# An antibody Fv against an ABM domain-containing protein

The target was an ABM domain-containing protein from Actinomycetota, possibly a single domain of it: MLGLIVRFNLKDAEAAQKFDALVAEISRQVESSEPGTLLYVVNTVEGAPLSRIFYEVYADGDAFEAHEATEHIKYFLNERERYITDLRVEFVTPVSGKNRPDVR

The starting binder was this antibody Fv: VH: QVQLVQSGAEVKKPGASVKVSCKASGYTFTLYYIHWVRQAPGQGLEWIGYINPNSGKTYYNQKFKNRVTMTRDTSTSTAYMELSRLRSEDTAVYYCARSKKRRNGPRYGMDIWGQGTTLTVSS VL: DIQMTQSPSSLSASVGDRVTITCKASQSLYRYSFNLLNWYQQKPGKAPKLLIYAASRLASGVPSRFSGSGSGTDFTLTISPVQAEDFATYYCQQYYDYPFTFGAGTKLELK

Predicted complex (target, then binder):
């Protein structure tokens, strides 16, 4: 399994609103059309109204490549550049926990 | 047909500058990074840097960072590389090449290359 | 900078042969669940052509007689069987860290 933790920092409140609308549509498409994406959770951050954290888990490297090859993710990777100031990506390996996808 | 077409050969004197163009066609220009790579006569390949055509953001090989400028014009789907303060060792073929965007930068192979632009720097 | 050492610098083969080219990195190229290494083919006067990415994944339109293997620091490009159009120079390239560096190349010549 391949996991990602992604922190986005957004330009301002207008950008955050537009980013959230974009992400809502992308999340629907991930849910409906990406069987290899096991977890895709978008979070606000307490005390940081211009930040968002994504939790992502893919079945394997092929599933991650398939996710990034979709038209909706290609669109997202381009459109988010309008709204973000920076991002940080952590690639992680799930090792334990409740509701871990490999135990379901 | 996906292609990158580069401007023609250049002959320059030491101390001059050169600007090479790379026109993309057959795909959405802003969805891919554009890299620049050079090859001196009889030598291997050397990566110069890349530009994100959507944002205009660049990353340069530190060897060139004070002499290279990469730009683009999204209305003409054209990338540019300018190299200043030319030296004889800058004599090479200069290629542009695209790569897929990944969330952590240009972490994919360069799948389409321009035909190359020959630069000769001599006094 | 990550150094990429290719061997041999040149080799001769006949059509139908099995050819192996190696590439060694000065550090592990394993990151983000992939081995971050490309292979390119270049013919005289032409631009490089991508053959293999992520050490073992075939690029679009590349014949299955090309294959890549290896992990960490040691990588191999295999051509089997060699065809007439395969006589060229082959380069490995790491994309683990900036600057993205290439091997010095391996020239495959007709015996």
């Amino acid at each position: 399994m391949l996991g990602l933790i992604v922190r986005f920092n957004l330009k301002d409140a207008e950008a955050a609103q537009k980013f959230d609308a974009l992400v809502a549509e992308i999340s629907r498409q991930v849910e409906s059309s990406e069987p290899g994406t096991l977890l895709y959770v978008v979070n606000t951050v307490e005390g940081a109204p211009l930040s968002r954290i994504f939790y992502e888990v893919y079945a394997d490297g092929d599933a991650f490549e398939a996710h990034e090859a979709t038209e909706h993710i290609k669109y997202f990777l381009n459109e988010r550049e309008r709204y973000i100031t920076d991002l940080r990506v952590e690639f992680v390996t799930p090792v334990s926990g409740k509701n871990r996808p490999d135990v379901r | 047909q996906v292609q990158l077409v580069q401007s023609g050969a250049e002959v320059k004197k030491p101390g001059a500058s050169v600007k090479v163009s790379c026109k993309a066609s057959g795909y959405t220009f802003t969805l891919y990074y554009i890299h620049w790579v050079r090859q001196a006569p009889g030598q291997g390949l050397e990566w110069i840097g890349y530009i994100n055509p959507n944002s205009g953001k660049t990353y340069y090989n530190q060897k060139f960072k004070n002499r290279v400028t990469m730009t683009r014009d999204t209305s003409t789907s054209t990338a540019y590389m300018e190299l200043s303060r030319l030296r004889s060792e800058d004599t090479a073929v200069y290629y542009c090449a695209r790569s897929k965007k990944r969330r952590n930068g240009p972490r994919y192979g360069m799948d389409i290359w321009g035909q190359g632009t020959t630069l000769t720097v001599s006094s | 900078d990550i150094q990429m050492t290719q061997s041999p610098s040149s080799l001769s083969a006949s059509v139908g042969d099995r050819v192996t080219i190696t590439c060694k990195a000065s550090q592990s190229l394993y990151r983000y669940s992939f081995n971050l290494l490309n292979w390119y083919q270049q013919k005289p006067g032409k631009a490089p052509k991508l053959l293999i990415y992520a050490a073992s994944r075939l690029a679009s339109g590349v014949p299955s007689r090309f294959s890549g293997s290896g992990s960490g620091t040691d990588f191999t490009l295999t051509i089997s069987p060699v065809q007439a159009e395969d006589f060229a120079t082959y380069y490995c390239q790491q994309y683990y860290d900036y600057p993205f560096t290439f091997g010095a190349g391996t020239k495959l010549e007709l015996k």

Numbering runs sequentially along each chain. Binder residues are labeled VH or VL, and unlabeled residues belong to the target. All structures were modeled, and the binding effects estimated from them have not been tested experimentally.

The site combined a helical surface rich in acidic residues with neighboring strands. At its center, VH Arg103 of CDR-H3 formed salt bridges with Glu56 and Glu68, while VH Arg102 paired with Glu65 and Glu68. On one flank, VH Leu31, VH Asn52, VH Asn54 and VH Lys101 gathered around Asn78 and Glu81. On the other, CDR-L1 lay against Leu2, Gly61, Glu65 and Phe91, and VL Arg57 paired with Asp62.

Each mutant was built from and compared with the reference, the best design up to that point, which at first was the starting Fv.

## CDR-H1 and the center of the site

The first mutant combined VH L31S with VH G105P and was predicted to diminish binding greatly. VH Leu31 had rested against Asn78, whereas VH Gly105 had no lasting contact. The model could not place the mutant reliably. Serine offers less nonpolar surface and proline restricts a loop's backbone, so either could have been responsible.

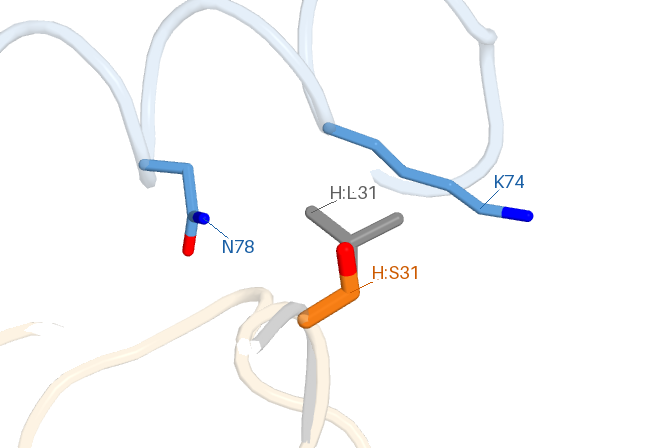
VH L31S is overlaid on the reference pose near Lys74 and Asn78, with the old side chain gray, the new one orange and target residues blue. These views use one predicted model apiece and draw its polar contacts as dashes; some don't hold up in repeat predictions, and the text doesn't count them.

VH R103K, in CDR-H3, was predicted to boost binding, and this mutant became the reference. Besides its salt bridges, the arginine had touched Leu4 and Val89 and hydrogen-bonded to His67. Lysine kept the Glu56 bridge and the His67 bond, added a hydrogen bond to Tyr58, and settled against Phe64, His67 and Glu68. A backbone hydrogen bond replaced the Glu68 bridge, and elsewhere VL Tyr53 gained a hydrogen bond to Glu65. The compact ammonium group may have suited this pocket better than arginine's broad guanidinium while preserving the charge.

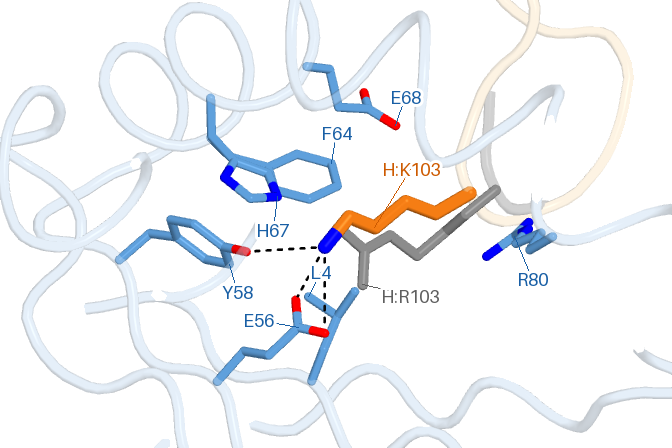
VH R103K is shown among Leu4, Glu56, Tyr58, Phe64, His67, Glu68 and Arg80.

Pairing VH Y32T with VH R102L made the Fv less likely to bind, by the model. Threonine gave up the tyrosine's glancing contact with Lys74. Leucine still leaned on Glu68 but could not reproduce the arginine's salt bridge. VH Thr30 gained hydrogen bonds to Asn78, apparently too little compensation. Losing a positive charge beside an acidic helix was a plausible cost, although neither substitution was tried alone.

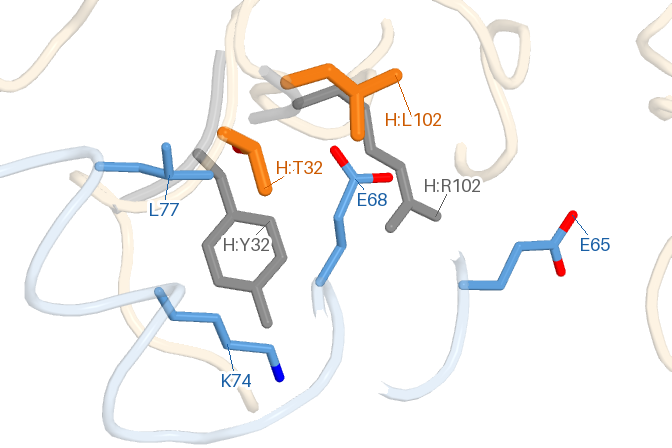
VH R102L and VH Y32T are shown with Glu65, Glu68, Lys74 and Leu77.

## Polar contacts at Glu65, Asn78 and Glu81

VH S55T together with VL Y53L was predicted to be severely damaging. VH Ser55 had only grazed Glu81, while the framework residue VL Tyr53 had hydrogen-bonded to Glu65. Leucine cannot make that bond, but with no dependable pose for the pair, the cause remained uncertain.

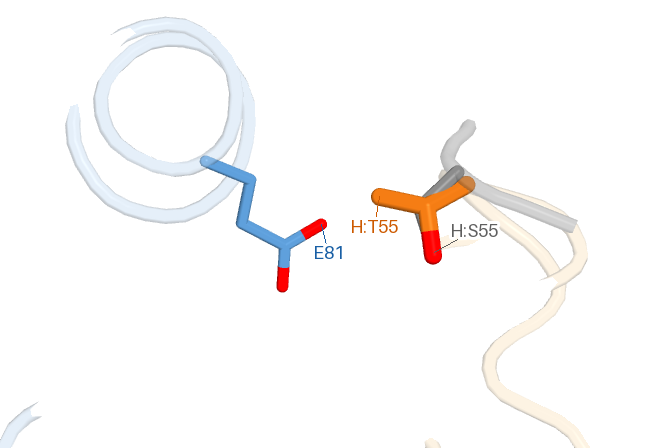
VH S55T is shown beside Glu81.

The single substitution VH K101L was predicted to diminish binding sharply. The lysine had formed a hydrogen bond with Asn78 and a salt bridge with Glu81, and the mutant had no trustworthy binding arrangement. Leucine can supply neither interaction, which suggested that this position needed a polar, probably positive, tip.

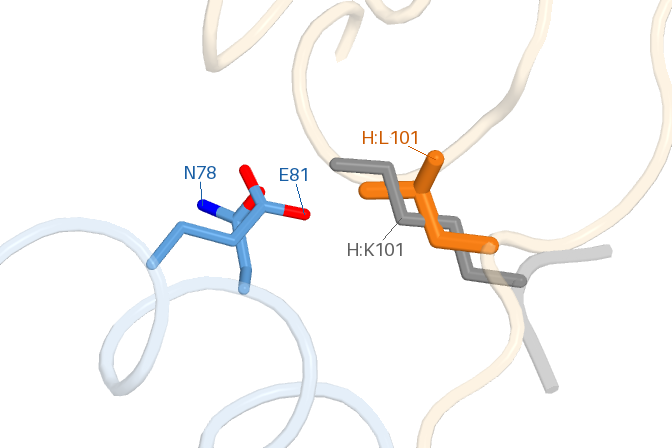
VH K101L is overlaid on the reference pose beside Asn78 and Glu81.

## The CDR-H3 pocket and its surrounding loops

A mutant carrying VH K103F and VH N104G was predicted to be damaging. Phenylalanine found hydrophobic partners in Leu4, Phe64, Val89 and Phe91, but lost the lysine's polar bonds to Glu56, Tyr58, His67 and Glu68. Glycine exchanged a faint contact with Val89 for one with Leu87. Nonpolar contact seemed an incomplete replacement for the polar network, though added loop flexibility could also have contributed.

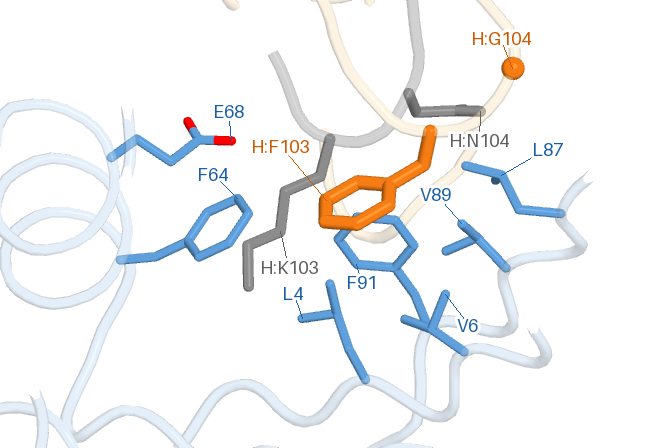
VH K103F and VH N104G are shown with Leu4, Phe64, Glu68, Leu87, Val89 and Phe91.

With VH L31H and VH N52K, the Fv was far less likely to bind, by the model. The leucine had contacted Asn78, and the asparagine, in CDR-H2, had hydrogen-bonded to Glu81. No convincing complex emerged. Lysine complements glutamate in charge but may have been too long here, and the histidine's effect could not be separated.

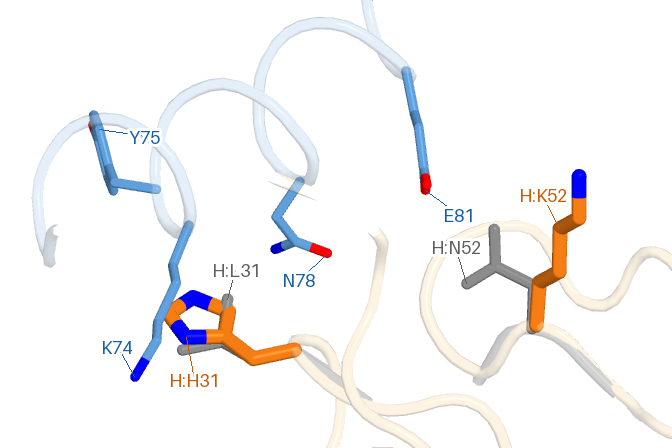
VH N52K and VH L31H are overlaid on the reference pose near Lys74, Tyr75, Asn78 and Glu81.

In CDR-L1, VL F34H was predicted to diminish binding. Phenylalanine had covered Gly61 and Phe64. Histidine instead hydrogen-bonded to Glu65, while VL Tyr53 lost its own bond to that residue. The mutant thus appeared to surrender hydrophobic contact merely to swap one partner of Glu65 for another.

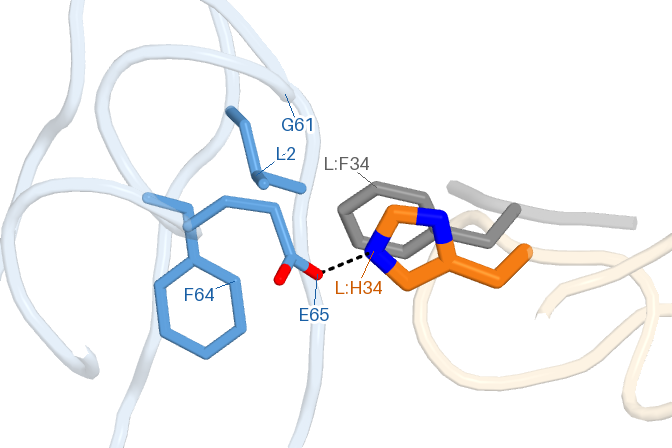
VL F34H is shown with Leu2, Gly61, Phe64 and Glu65.

Combining VH K101L with VH K103I was predicted to be highly damaging. These substitutions removed the charged groups that had reached Asn78 and Glu81 on the flank and Glu56, Tyr58 and His67 in the pocket, and the resulting pose was unreliable. Because VH K101L had fared very poorly alone, the result said little about isoleucine.

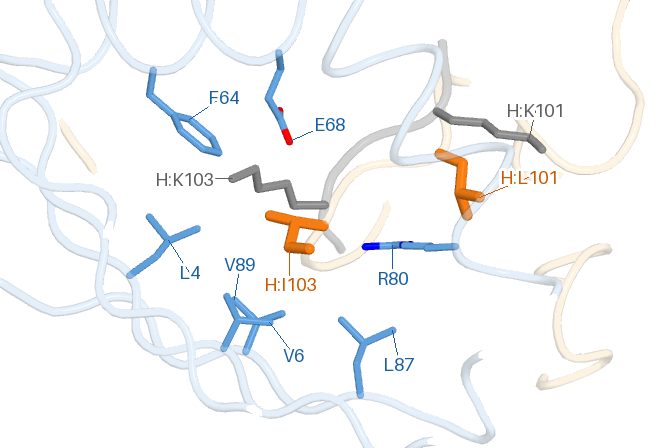
VH K103I and VH K101L are shown with Leu4, Phe64, Glu68, Arg80, Leu87 and Val89.

VH K101L with VH K103S left the Fv much less likely to bind, by the model, and its placement was again uncertain. Serine is polar but uncharged, and was probably too short to reach the lysine's pocket partners. Here too, VH K101L could have accounted for the outcome.

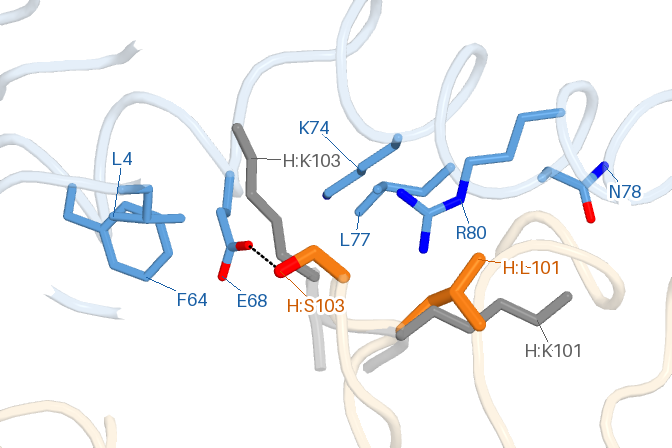
VH K103S and VH K101L are shown with Phe64, Glu68, Lys74, Leu77, Asn78 and Arg80.

The pair VH K103G and VH G105Y was predicted to diminish binding steeply. Glycine removed the side chain that had engaged Glu56, while tyrosine added bulk where there had been no stable contact. Either could have altered the shape of CDR-H3, but the modeled complex was too uncertain to tell.

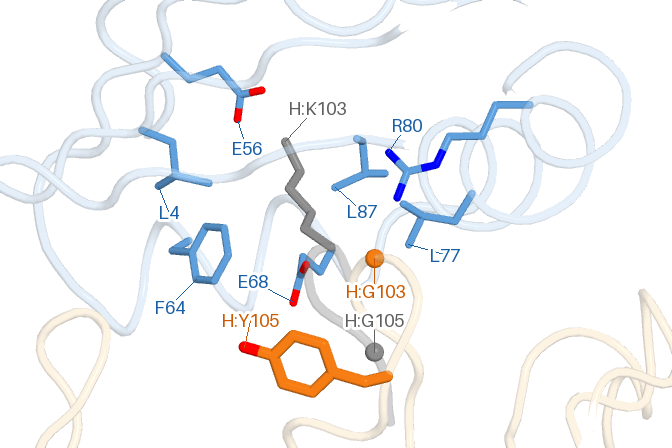
VH K103G and VH G105Y are shown with Leu4, Glu56, Phe64, Glu68 and Arg80.

## The flanks around Asp62 and Asn78

VH T30Y with VL R57Y was predicted to be strongly damaging. VH Thr30 had only brushed Asn78, whereas VL Arg57, in CDR-L2, had formed a salt bridge with Asp62. The mutant lacked a credible pose. Loss of that bridge was a reasonable explanation, although crowding by VH Tyr30 could not be excluded.

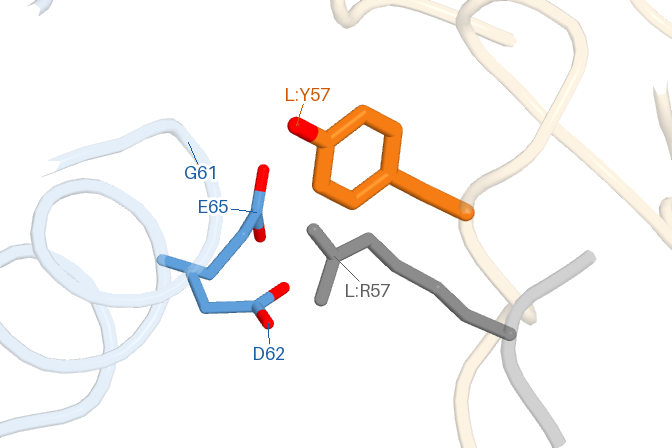
VL R57Y is shown with Gly61, Asp62 and Glu65.

VH L31Y with VL Y32M was predicted to boost binding greatly, and both joined VH R103K in the new reference. Where leucine had reached only Asn78, VH Tyr31 lay along Lys74, Tyr75 and Asn78. VL Met32 retained its predecessor's contact with Phe91. VH Thr30 gained hydrogen bonds to Asn78 and VH Arg102 met Phe64, although VH Lys101 lost its bridge to Glu81. Broader coverage of the helix by the aromatic ring was an appealing explanation, but the gain belonged to the pair.

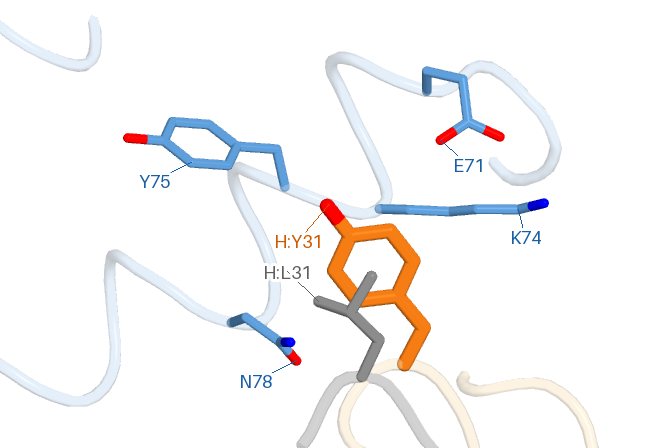
VH L31Y is shown with Glu71, Lys74, Tyr75 and Asn78.

VH N52R made the Fv far less likely to bind than this reference, by the model. Asparagine had hydrogen-bonded to Glu81, but arginine found no consistent partner. VH Thr30 lost its backbone bond to Asn78, while VH Lys101 regained the Glu81 bridge. As the earlier lysine had hinted, a short side chain that fitted seemed to matter more here than complementary charge.

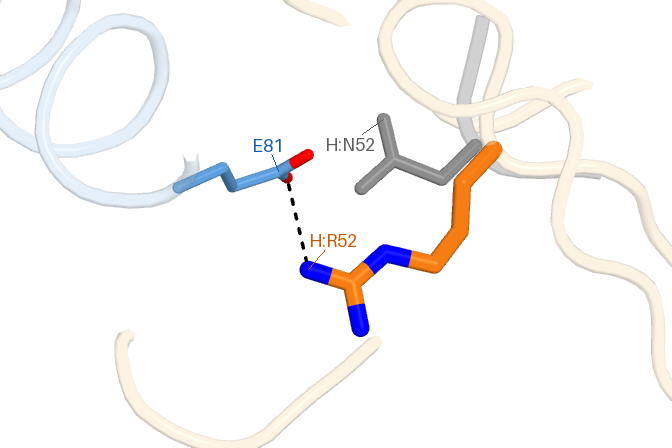
VH N52R is shown beside Glu81.

On the opposite flank, VL R57H was predicted to be very damaging. Arginine had by now bridged both Asp62 and Glu65, whereas histidine scarcely reached Asp62. The bonds from VH Thr30 to Asn78 and the contact of VH Arg102 with Phe64 also disappeared, though VH Lys101 again paired with Glu81. Shorter and mostly neutral, histidine probably lacked the reach and charge for this acidic patch.

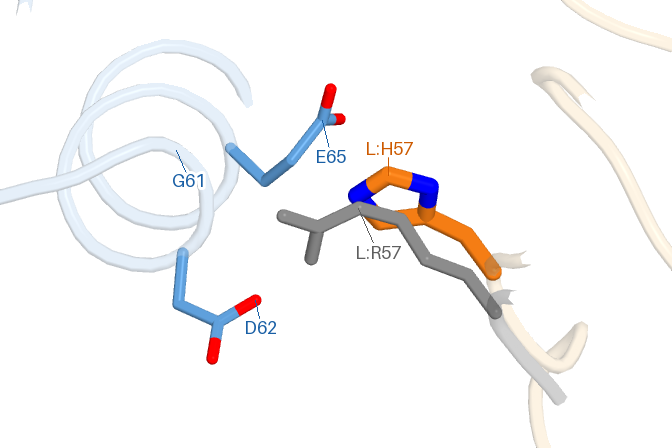
VL R57H is shown with Gly61, Asp62 and Glu65.

## CDR-H1 along the helix

Introducing VH Y31D and VH N104G was predicted to diminish binding markedly. Aspartate hydrogen-bonded to Asn78 but gave up the ring's broad contact, and glycine only skimmed Val89, against which the asparagine had rested. VH Arg102 lost its Phe64 contact and Glu65 bridge, and VH Thr30 lost a bond to Asn78. New salt bridges from VH Lys101 to Glu81 and VH Arg107 to Glu68 apparently could not compensate. Either substitution may have contributed.

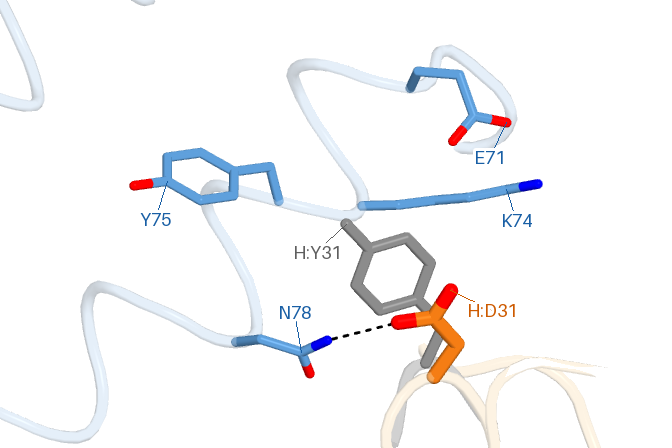
VH Y31D is shown with Glu71, Lys74, Tyr75 and Asn78.

VH Y31T alone was predicted to be severely damaging. Threonine lost Lys74 and Tyr75 and made only slight contact with Asn78. VH Thr30 released Asn78, VH Arg102 left Phe64, and VH Lys101 recovered its Glu81 bridge. Because VL Met32 stayed in place, this mutant isolated the importance of VH Tyr31, whose ring probably both covered the helix and steadied nearby contacts.

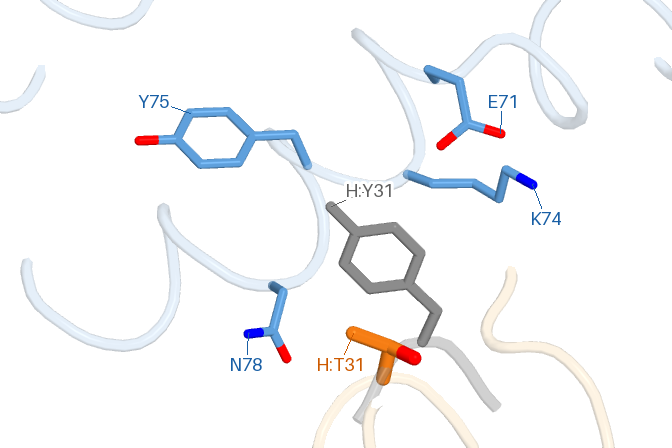
VH Y31T is shown with Glu71, Lys74, Tyr75 and Asn78.

A mutant with VH Y32Q and VH S55G was much less likely to bind, by the model. The original residues had made marginal contacts with Lys74 and Glu81, respectively, and neither replacement held a steady one. VH Lys101 and the VH Thr30 backbone lost hydrogen bonds to Asn78, and VH Arg102 lost Phe64. Meanwhile, VH Asn54 gained a bond to Asn78 and VL Phe34 met Phe91. The faint direct contacts did not explain so large an effect, and altered loop shape was one possibility.

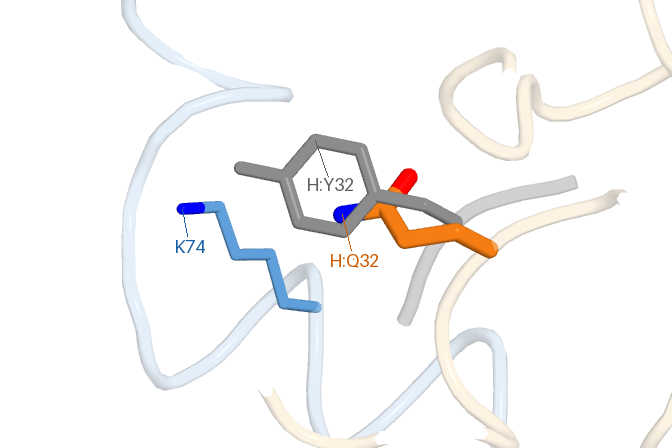
VH Y32Q is shown beside Lys74.

## The interface as a whole

The best design carried VH L31Y, VH R103K and VL Y32M. It was far more likely to bind than the starting Fv, by the model, and its interface was predicted with moderate confidence.

Its sequence was: VH: QVQLVQSGAEVKKPGASVKVSCKASGYTFTYYYIHWVRQAPGQGLEWIGYINPNSGKTYYNQKFKNRVTMTRDTSTSTAYMELSRLRSEDTAVYYCARSKKRKNGPRYGMDIWGQGTTLTVSS VL: DIQMTQSPSSLSASVGDRVTITCKASQSLYRMSFNLLNWYQQKPGKAPKLLIYAASRLASGVPSRFSGSGSGTDFTLTISPVQAEDFATYYCQQYYDYPFTFGAGTKLELK

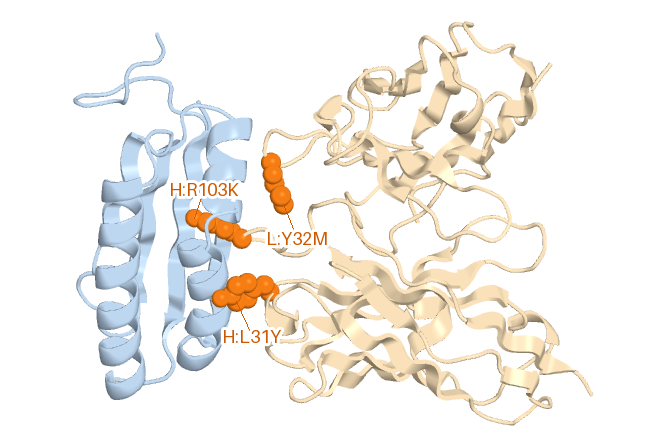
The whole complex is shown with the target pale blue, the binder pale orange and the side chains that differ from the start as orange spheres.

The predictions favored positive charge at particular places along this acidic site: VH Lys103 in the pocket of Glu56, Tyr58 and His67, VL Arg57 across Asp62 and Glu65, and probably VH Arg102 beside Glu65 and Glu68. They also favored VH Lys101 near Asn78, although its bridge to Glu81 appeared dispensable. On the flanks, they preferred the aromatic rings of VH Tyr31 against Lys74, Tyr75 and Asn78 and of VL Phe34 against Leu2, Gly61 and Phe64. The short hydrogen-bond donor VH Asn52 suited Glu81 and, less certainly, VL Tyr53 suited Glu65. Methionine at VL position 32 was compatible with Phe91, but its separate value was unknown.

The predictions disfavored neutral replacements for those positive residues, small polar side chains at VH position 31, long basic ones at VH position 52, and histidine at VL position 34. They also counseled caution with loop residues that made little direct contact, since these may have held the contacting side chains in place.